An aspartate sits in a short helical stretch of a bacterial DUF2577 domain-containing protein, the last of a run of closely spaced acids. The surrounding strands and loops mix further acids with leucine and isoleucine. What should an antibody Fv offer such a surface?

Target: MNGYEQIIKLMRQQGEVNNLPVPRLAEMTAPAECDIGDLILDSDDLLVADHLKGELKKGDTVLVQRVNDETYAIIERLVEL

Starting Fv: VH: QVQLQQSDAELVKPGASVKISCKASGYTFTKNNAHWVKQKPEQGLEWIGYIYIRTGSPKYNEKFKGKATLTADKSSSTAYMQLNSLTSEDSAVYFCKMRSHDYWGQGTTLTVSS VL: DIVMTQSQKFMSTSLGNRVSVTCKASQNIYGILAWFQQKPGQSPKTLIYSASYRYSGVPDRFTGSGSGTDFTLTINNVQSEDLAEYFCQQSVQGPRTFGGGTKLEIK

Here is the predicted structure of the unmutated complex.
Amino acid sequence: MNGYEQIIKLMRQQGEVNNLPVPRLAEMTAPAECDIGDLILDSDDLLVADHLKGELKKGDTVLVQRVNDETYAIIERLVEL
Amino acid sequence: QVQLQQSDAELVKPGASVKISCKASGYTFTKNNAHWVKQKPEQGLEWIGYIYIRTGSPKYNEKFKGKATLTADKSSSTAYMQLNSLTSEDSAVYFCKMRSHDYWGQGTTLTVSS
Amino acid sequence: DIVMTQSQKFMSTSLGNRVSVTCKASQNIYGILAWFQQKPGQSPKTLIYSASYRYSGVPDRFTGSGSGTDFTLTINNVQSEDLAEYFCQQSVQGPRTFGGGTKLEIK
């Protein structure tokens, strides 16, 4: 099961389908820490897409989605063309 | 460097209230959640709840609703936990932490004795 | 609530040995598991986050592994300063819950 599938399963488990938060841009402040603007998230707040495991570094721009009140998911790394 | 300094140990009577403080330094305080944890000897650790400092919105473990009230003062970079209607079951060491994996405050020992 | 079970309450070992502390979750926690070390008379200290990532300053002899519901903290080359109690914690959903702890003795 890839990281995206895990995120969807968790959202259904929390019963938040009708209130699904929109993804937002964020910046990695360390390999397992990111700044989403109003919060600094760390490793026990974060899930990461499977293809990104071990690939993120300080300065990377990521797309982050809130899964529940304690868990956020990094679903993709974004780069300029 | 992040530092968390909790208020001193408290000895209180049953039925009283107590307010424990957790002062943060080295943080952007308003971007963080303040978490509180209870530890009784030989009974392990229980998560009490956290407060979303930016909005002042608390989240509680259901077991502690009515017992604990979480607040934060942005201007002093201090989080607070008030414990009400104290009984001997509330005697424990209480810890704060600012983020999920961060280090813990030094702990505040609460003794409820008649 | 998600129940976290550490089936061994006590473990004893000798310096230089390898020990494994186990933690089982009552449901899938998606790798959102931390390990803490608490030395006698001290507050807890974060060792491992996201099941396998060492917190800053933690010696590499501490490794975390596992997925789904089964997780392990492995301490290689045990040192005298590793005398402590070890707790796992899930933070995938509230309330965050801890394992009951495993006390490591070094003989």

Residues are numbered sequentially along each chain, with no antibody numbering scheme. Every structure and outcome here comes from computer prediction, and none has been checked by experiment. Each mutant is compared with the current lead, initially the starting Fv, which the model cannot place reliably on the target.

## VH Y52S/VL Y30W

What happens if a tyrosine in CDR-H2 shrinks to serine while one in CDR-L1 grows to tryptophan? With the pose unsettled, neither has known partners.

The mutant ranks about level with the start. Its placement is just as uncertain, so trading bulk between these loops brings no visible benefit.

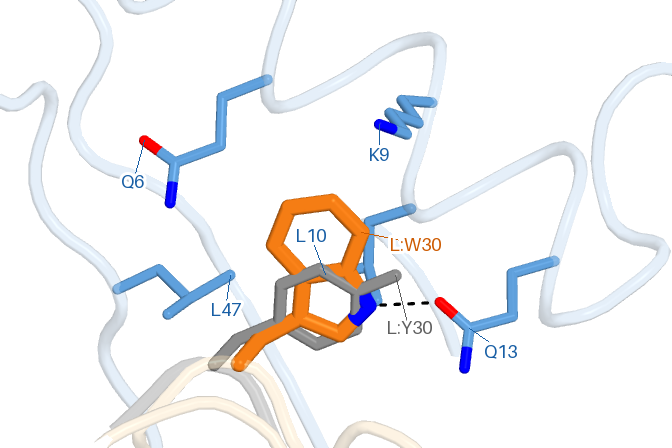
VL Y30W near target Q6, K9, L10, Q13 and L47, with the old side chain gray, the new one orange and target residues blue. These views use one predicted model apiece and draw its polar contacts as dashes; some don't hold up in repeat predictions, and the text doesn't count them.

## VH Y52F/R99E

Does it help to remove the hydroxyl from VH Y52 and reverse the charge of R99 in CDR-H3? Neither has an assignable contact.

The pair is predicted to weaken binding, and no dependable pose appears. Glutamate might be repelled by the target's acids, but either swap could be responsible.

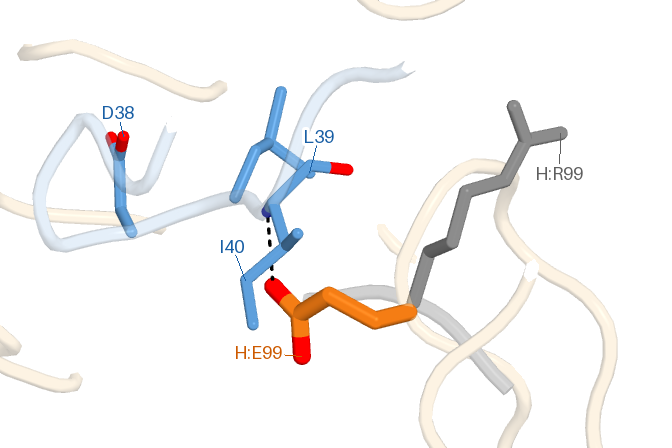
VH R99E with target D38, L39 and I40, the old binder superimposed on the new pose.

## VH Y52V/VL Q93H

How does a small branched side chain at VH 52 fare alongside histidine in CDR-L3? What the original tyrosine and glutamine touch is unknown.

This mutant ranks lower. It too lacks a trustworthy pose, leaving no contacts to explain the drop.

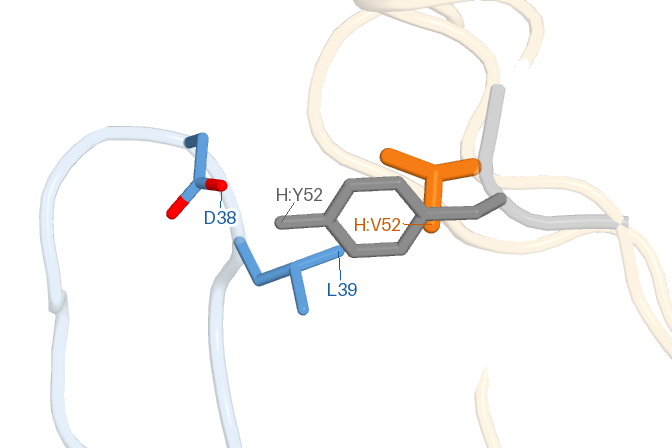
VH Y52V beside target D38 and L39.

## VH R99D

What if VH R99, with no established partner, turns acidic and nothing else changes?

Predicted binding holds steady, and the placement stays unresolved. A negative charge here is therefore not automatically costly, at least in an Fv without a defined pose.

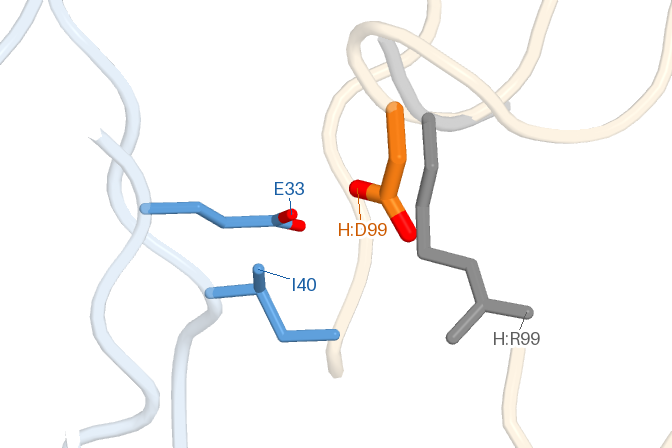
VH R99D with target E33 and I40, the old binder overlaid on the new pose.

## VH S100K

Would CDR-H3 gain from a lysine in place of the small VH S100, whose contacts are undetermined?

By the model, the mutant is less likely to bind. With no reliable structure the cause is unclear, but adding positive charge against an acidic target is evidently not enough.

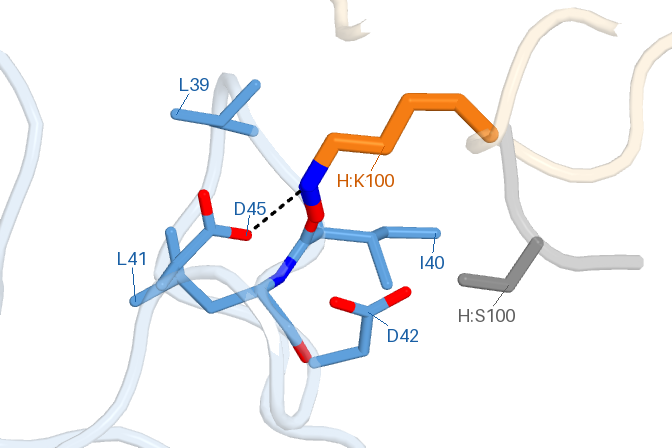
VH S100K with target L39, I40, L41, D42 and D45, the old binder superimposed on the new pose.

## VL Y30R/Y53F

What about arginine in CDR-L1 and the loss of a hydroxyl in CDR-L2? Neither tyrosine can be matched to a target residue.

The ranking falls. The model remains unsure where the Fv sits, and the two swaps cannot be told apart.

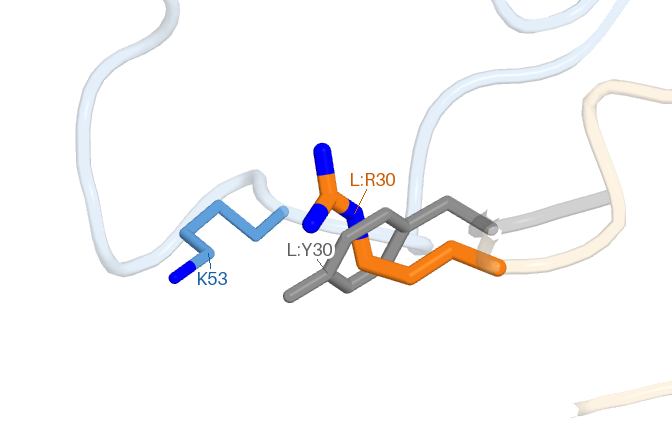
VL Y30R near target K53, the old binder overlaid on the new pose.

## VH Y52S/VL I32A

Does trimming both a CDR-H2 tyrosine and a CDR-L1 isoleucine matter? Their partners, if any, are unknown.

The prediction hardly moves. Again there is no settled pose, so this says little about their value in a formed interface. The starting Fv remains the current lead.

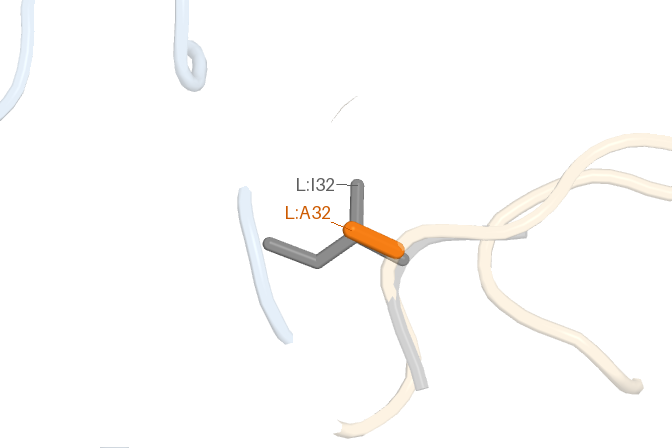
VL I32A, the old binder superimposed on the new pose, with no target residue near enough to draw.

## VH N33K

What does lysine do in place of VH N33, a neutral CDR-H1 residue with no assigned contact?

The swap is predicted to strengthen binding, and the mutant becomes the current lead. The model now places the Fv with confidence, and VH K33 forms a salt bridge with target D45. Lysine's length and charge probably let it reach an acid that asparagine could not pair with as well, anchoring the pose. As the only swap, it earns the credit.

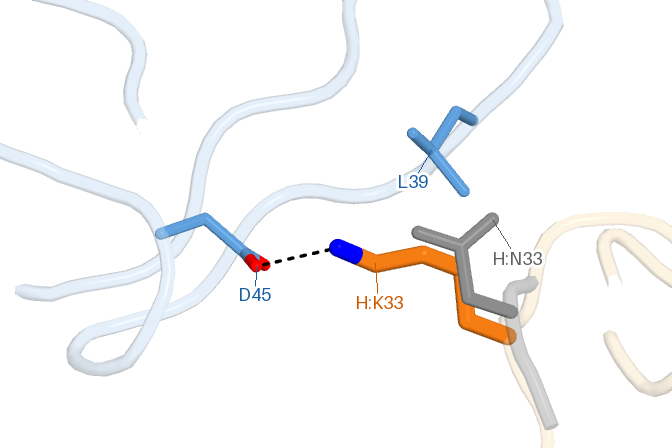
VH N33K with target L39 and D45.

## VH T30V/VL Y53H

How much do these CDR-H1 and CDR-L2 positions matter? VH T30 grazes target D38, while VL Y53 rests against target K53 and hydrogen-bonds to the backbone of target G54.

The mutant ranks alongside the current lead and is not kept. VH V30 makes no consistent contact, VL H53 only brushes target K53, and VH Y50 stops packing against target E70. These contacts seem to contribute little.

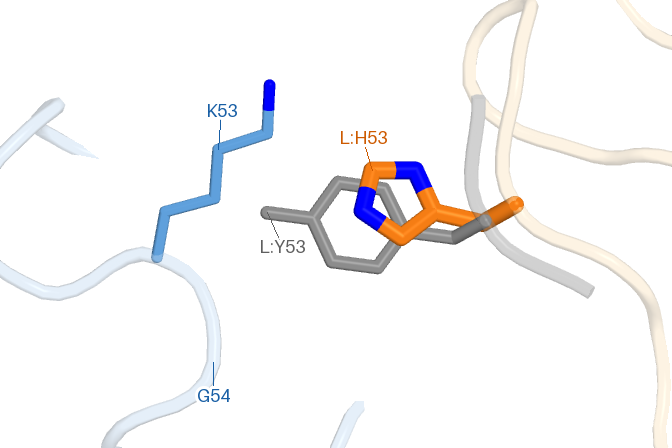
VL Y53H with target K53 and G54.

## VL S50H

Can a larger residue make more of VL 50 in CDR-L2, where serine just skims target S43?

Predicted binding is essentially unchanged, so serine stays. The histidine hydrogen-bonds to the backbone of target S43 and L46 and lies against L46, but VL I32 loses its packing on target T71. The gain and loss may cancel.

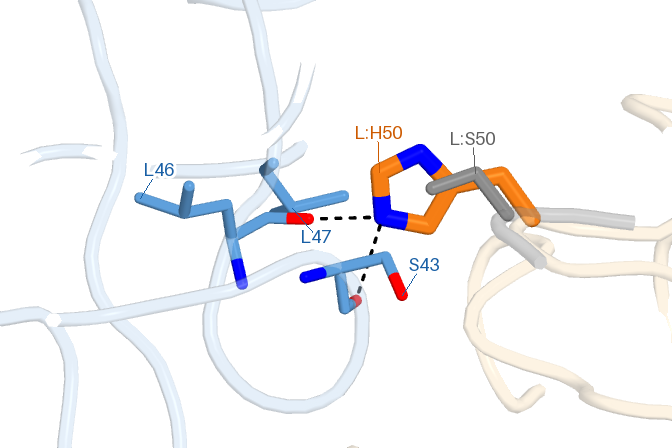
VL S50H with target S43, L46 and L47.

## VH K59N/VL R96K

What follows when one basic residue turns neutral and another becomes lysine? VH K59 in CDR-H2 forms a salt bridge with target D69, and VL R96 in CDR-L3 pairs with target D45 and E70.

The model rates the mutant about the same, and the current lead stands. The pose changes, however: VH N59 has no lasting partner, and VL K96 pairs with target D44. The remaining charge may support an alternative fit, so this does not show that the original bridges are dispensable.

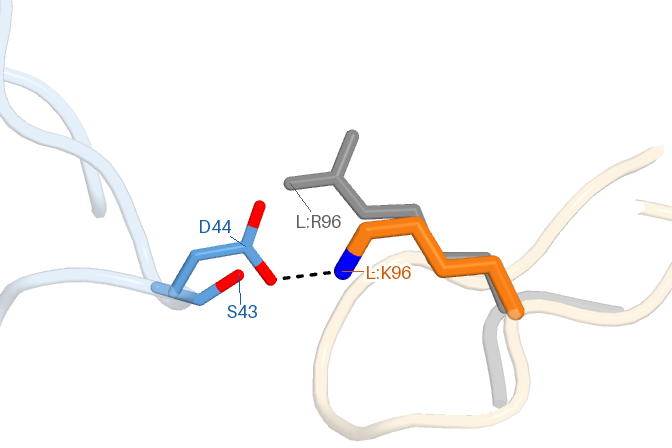
VL R96K with target S43 and D44, the old binder overlaid on the new pose.

## VH Y52I/R54K

How does CDR-H2 respond to an aliphatic residue at 52 and a different base at 54? VH Y52 packs against target L39, and VH R54 both leans on target D38 and forms a salt bridge with it.

The mutant ranks higher and takes over as the current lead. VH I52 still meets target L39, and VH K54 keeps the bridge. VH K33 now also packs against target L39, and VH T55 against D38. Meanwhile VH Y50 lets go of target E70, and VH R99 no longer packs against I40. The slimmer side chains may let the Fv sit closer to the target's D38–L39 loop, though neither swap is tested alone.

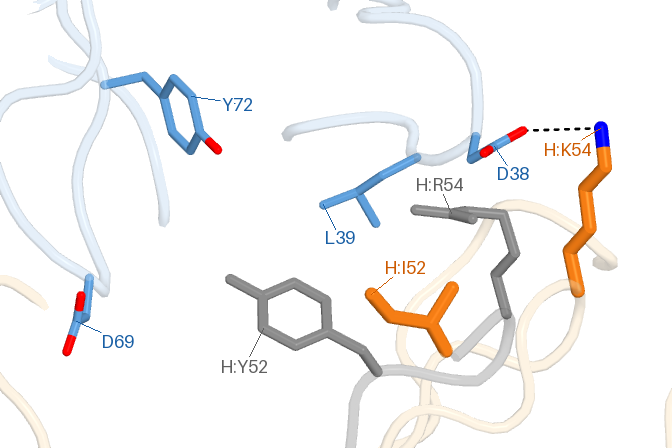
VH Y52I/R54K with target D38, L39, D69 and Y72.

## VH K59F/VL R96Y

Can aromatic rings stand in for two charges? In the current lead, VH K59 forms salt bridges with target D69 and E70, and VL R96 with target D44, D45 and E70.

Predicted binding weakens sharply, and the model can no longer place the Fv reliably. Rings cannot balance these clustered carboxylates. Since K59N/R96K was tolerated on an earlier lead, the likely trouble is losing both charges, adding bulk, or the two together.

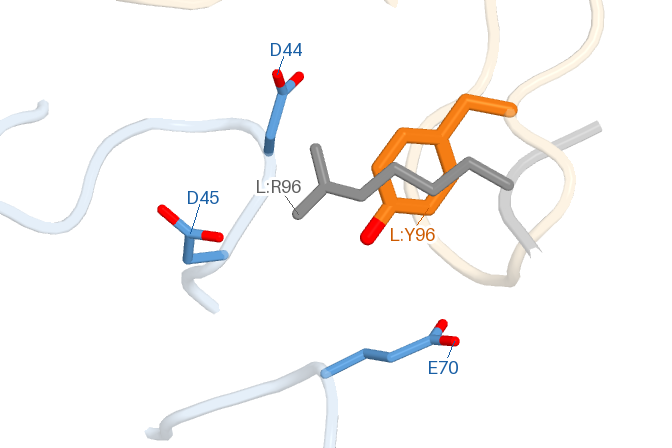
VL R96Y with target D44, D45 and E70.

## VH K31M/R99N

What if basic residues in CDR-H1 and CDR-H3 both become neutral? VH K31 forms a salt bridge with target D35, hydrogen-bonds to the G37 backbone, lies along G37 through I40, and shares a backbone hydrogen bond with I40. VH R99 pairs with target E33.

This mutant ranks far lower. VH M31 keeps most of the packing and the backbone bond to target I40, but loses the links to D35 and G37. VH N99 only grazes target I40 and D42, and VH I52 slips off L39. The lost salt bridges are a plausible cause, though VH R99D showed no such cost before the pose had settled.

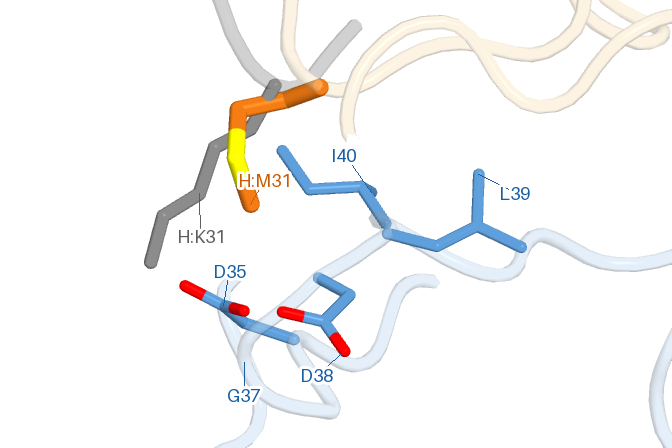
VH K31M with target D35, G37, D38, L39 and I40.

## VH K31S/VL Q93S

How do serines fare at these positions? VH K31 pairs with target D35 and runs along the adjoining loop, while VL Q93 makes only glancing contact with target E70.

The model finds the mutant less likely to bind, so the current lead is unchanged. VH S31 holds on to target I40 alone, and VL S93 hydrogen-bonds to target Q14. VH K54 trades its bridge to target D38 for a hydrogen bond to the G37 backbone. Both mutants that replace VH K31 fall, suggesting that its charged tip matters, although each carries another swap.

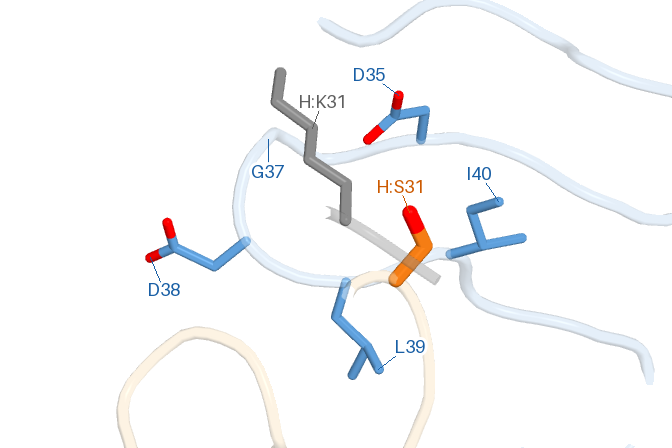
VH K31S with target D35, G37, D38, L39 and I40.

## VH N32H/VL V92Y

What do rings in CDR-H1 and CDR-L3 bring? VH N32 has no steady partner, and VL V92 hydrogen-bonds through its backbone to target N68 and T71.

The pair is predicted to strengthen binding greatly and is carried forward. VH H32 packs against target I40, while VL Y92 keeps the backbone bonds and adds packing on target T71. Hydrogen bonds also appear from VH K59 and the backbone of VL G94 to target D69. The rings probably cover uncharged surface without giving up a salt bridge, but their separate shares are unknown.

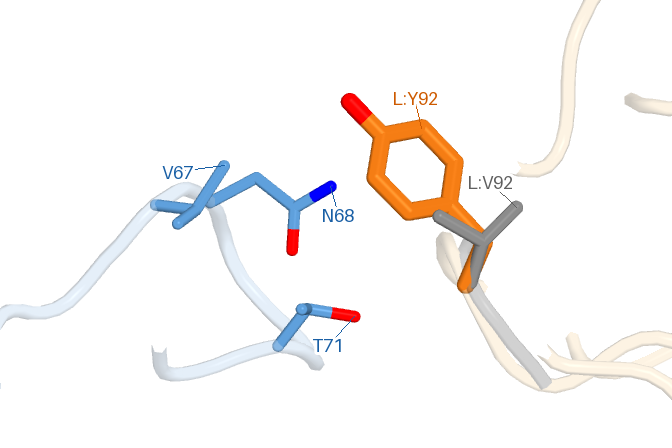
VL V92Y with target V67, N68 and T71.

The best design overall combines VH N32H/N33K/Y52I/R54K with VL V92Y. It ranks far above the start, and its predicted interface is confident.

Final Fv: VH: QVQLQQSDAELVKPGASVKISCKASGYTFTKHKAHWVKQKPEQGLEWIGYIIIKTGSPKYNEKFKGKATLTADKSSSTAYMQLNSLTSEDSAVYFCKMRSHDYWGQGTTLTVSS VL: DIVMTQSQKFMSTSLGNRVSVTCKASQNIYGILAWFQQKPGQSPKTLIYSASYRYSGVPDRFTGSGSGTDFTLTINNVQSEDLAEYFCQQSYQGPRTFGGGTKLEIK

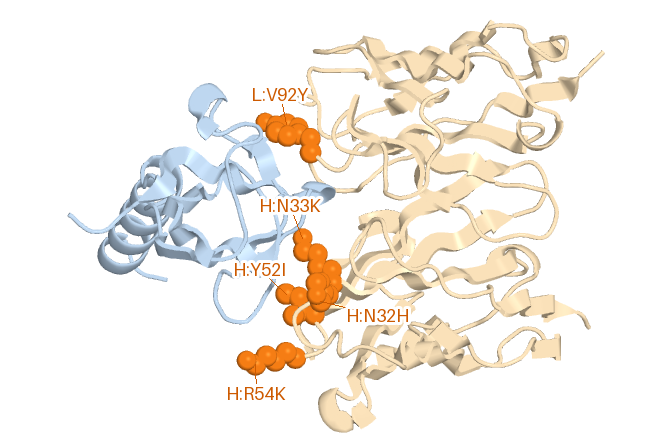
The final complex, with the target pale blue, the binder pale orange and side chains that differ from the start as orange spheres.

So what does this target want? The predictions favor long, basic side chains placed opposite its acids. VH K33 against target D45 has the clearest support. VH K31 meets target D35, VH K54 meets D38, VH K59 meets D69 and E70, VH R99 meets E33, and VL R96 meets D44, D45 and E70.

Between the charges, the model prefers close packing: isoleucine at VH 52 on target L39, histidine at VH 32 on I40, and tyrosine at VL 92 on T71, all supported only by paired swaps. Small, polar VH S100 hydrogen-bonds to target D42 and D44, and lysine there ranked lower in the starting Fv. The predictions argue against adding charge indiscriminately, neutralizing VH K31, or replacing VH K59 and VL R96 together with aromatic rings.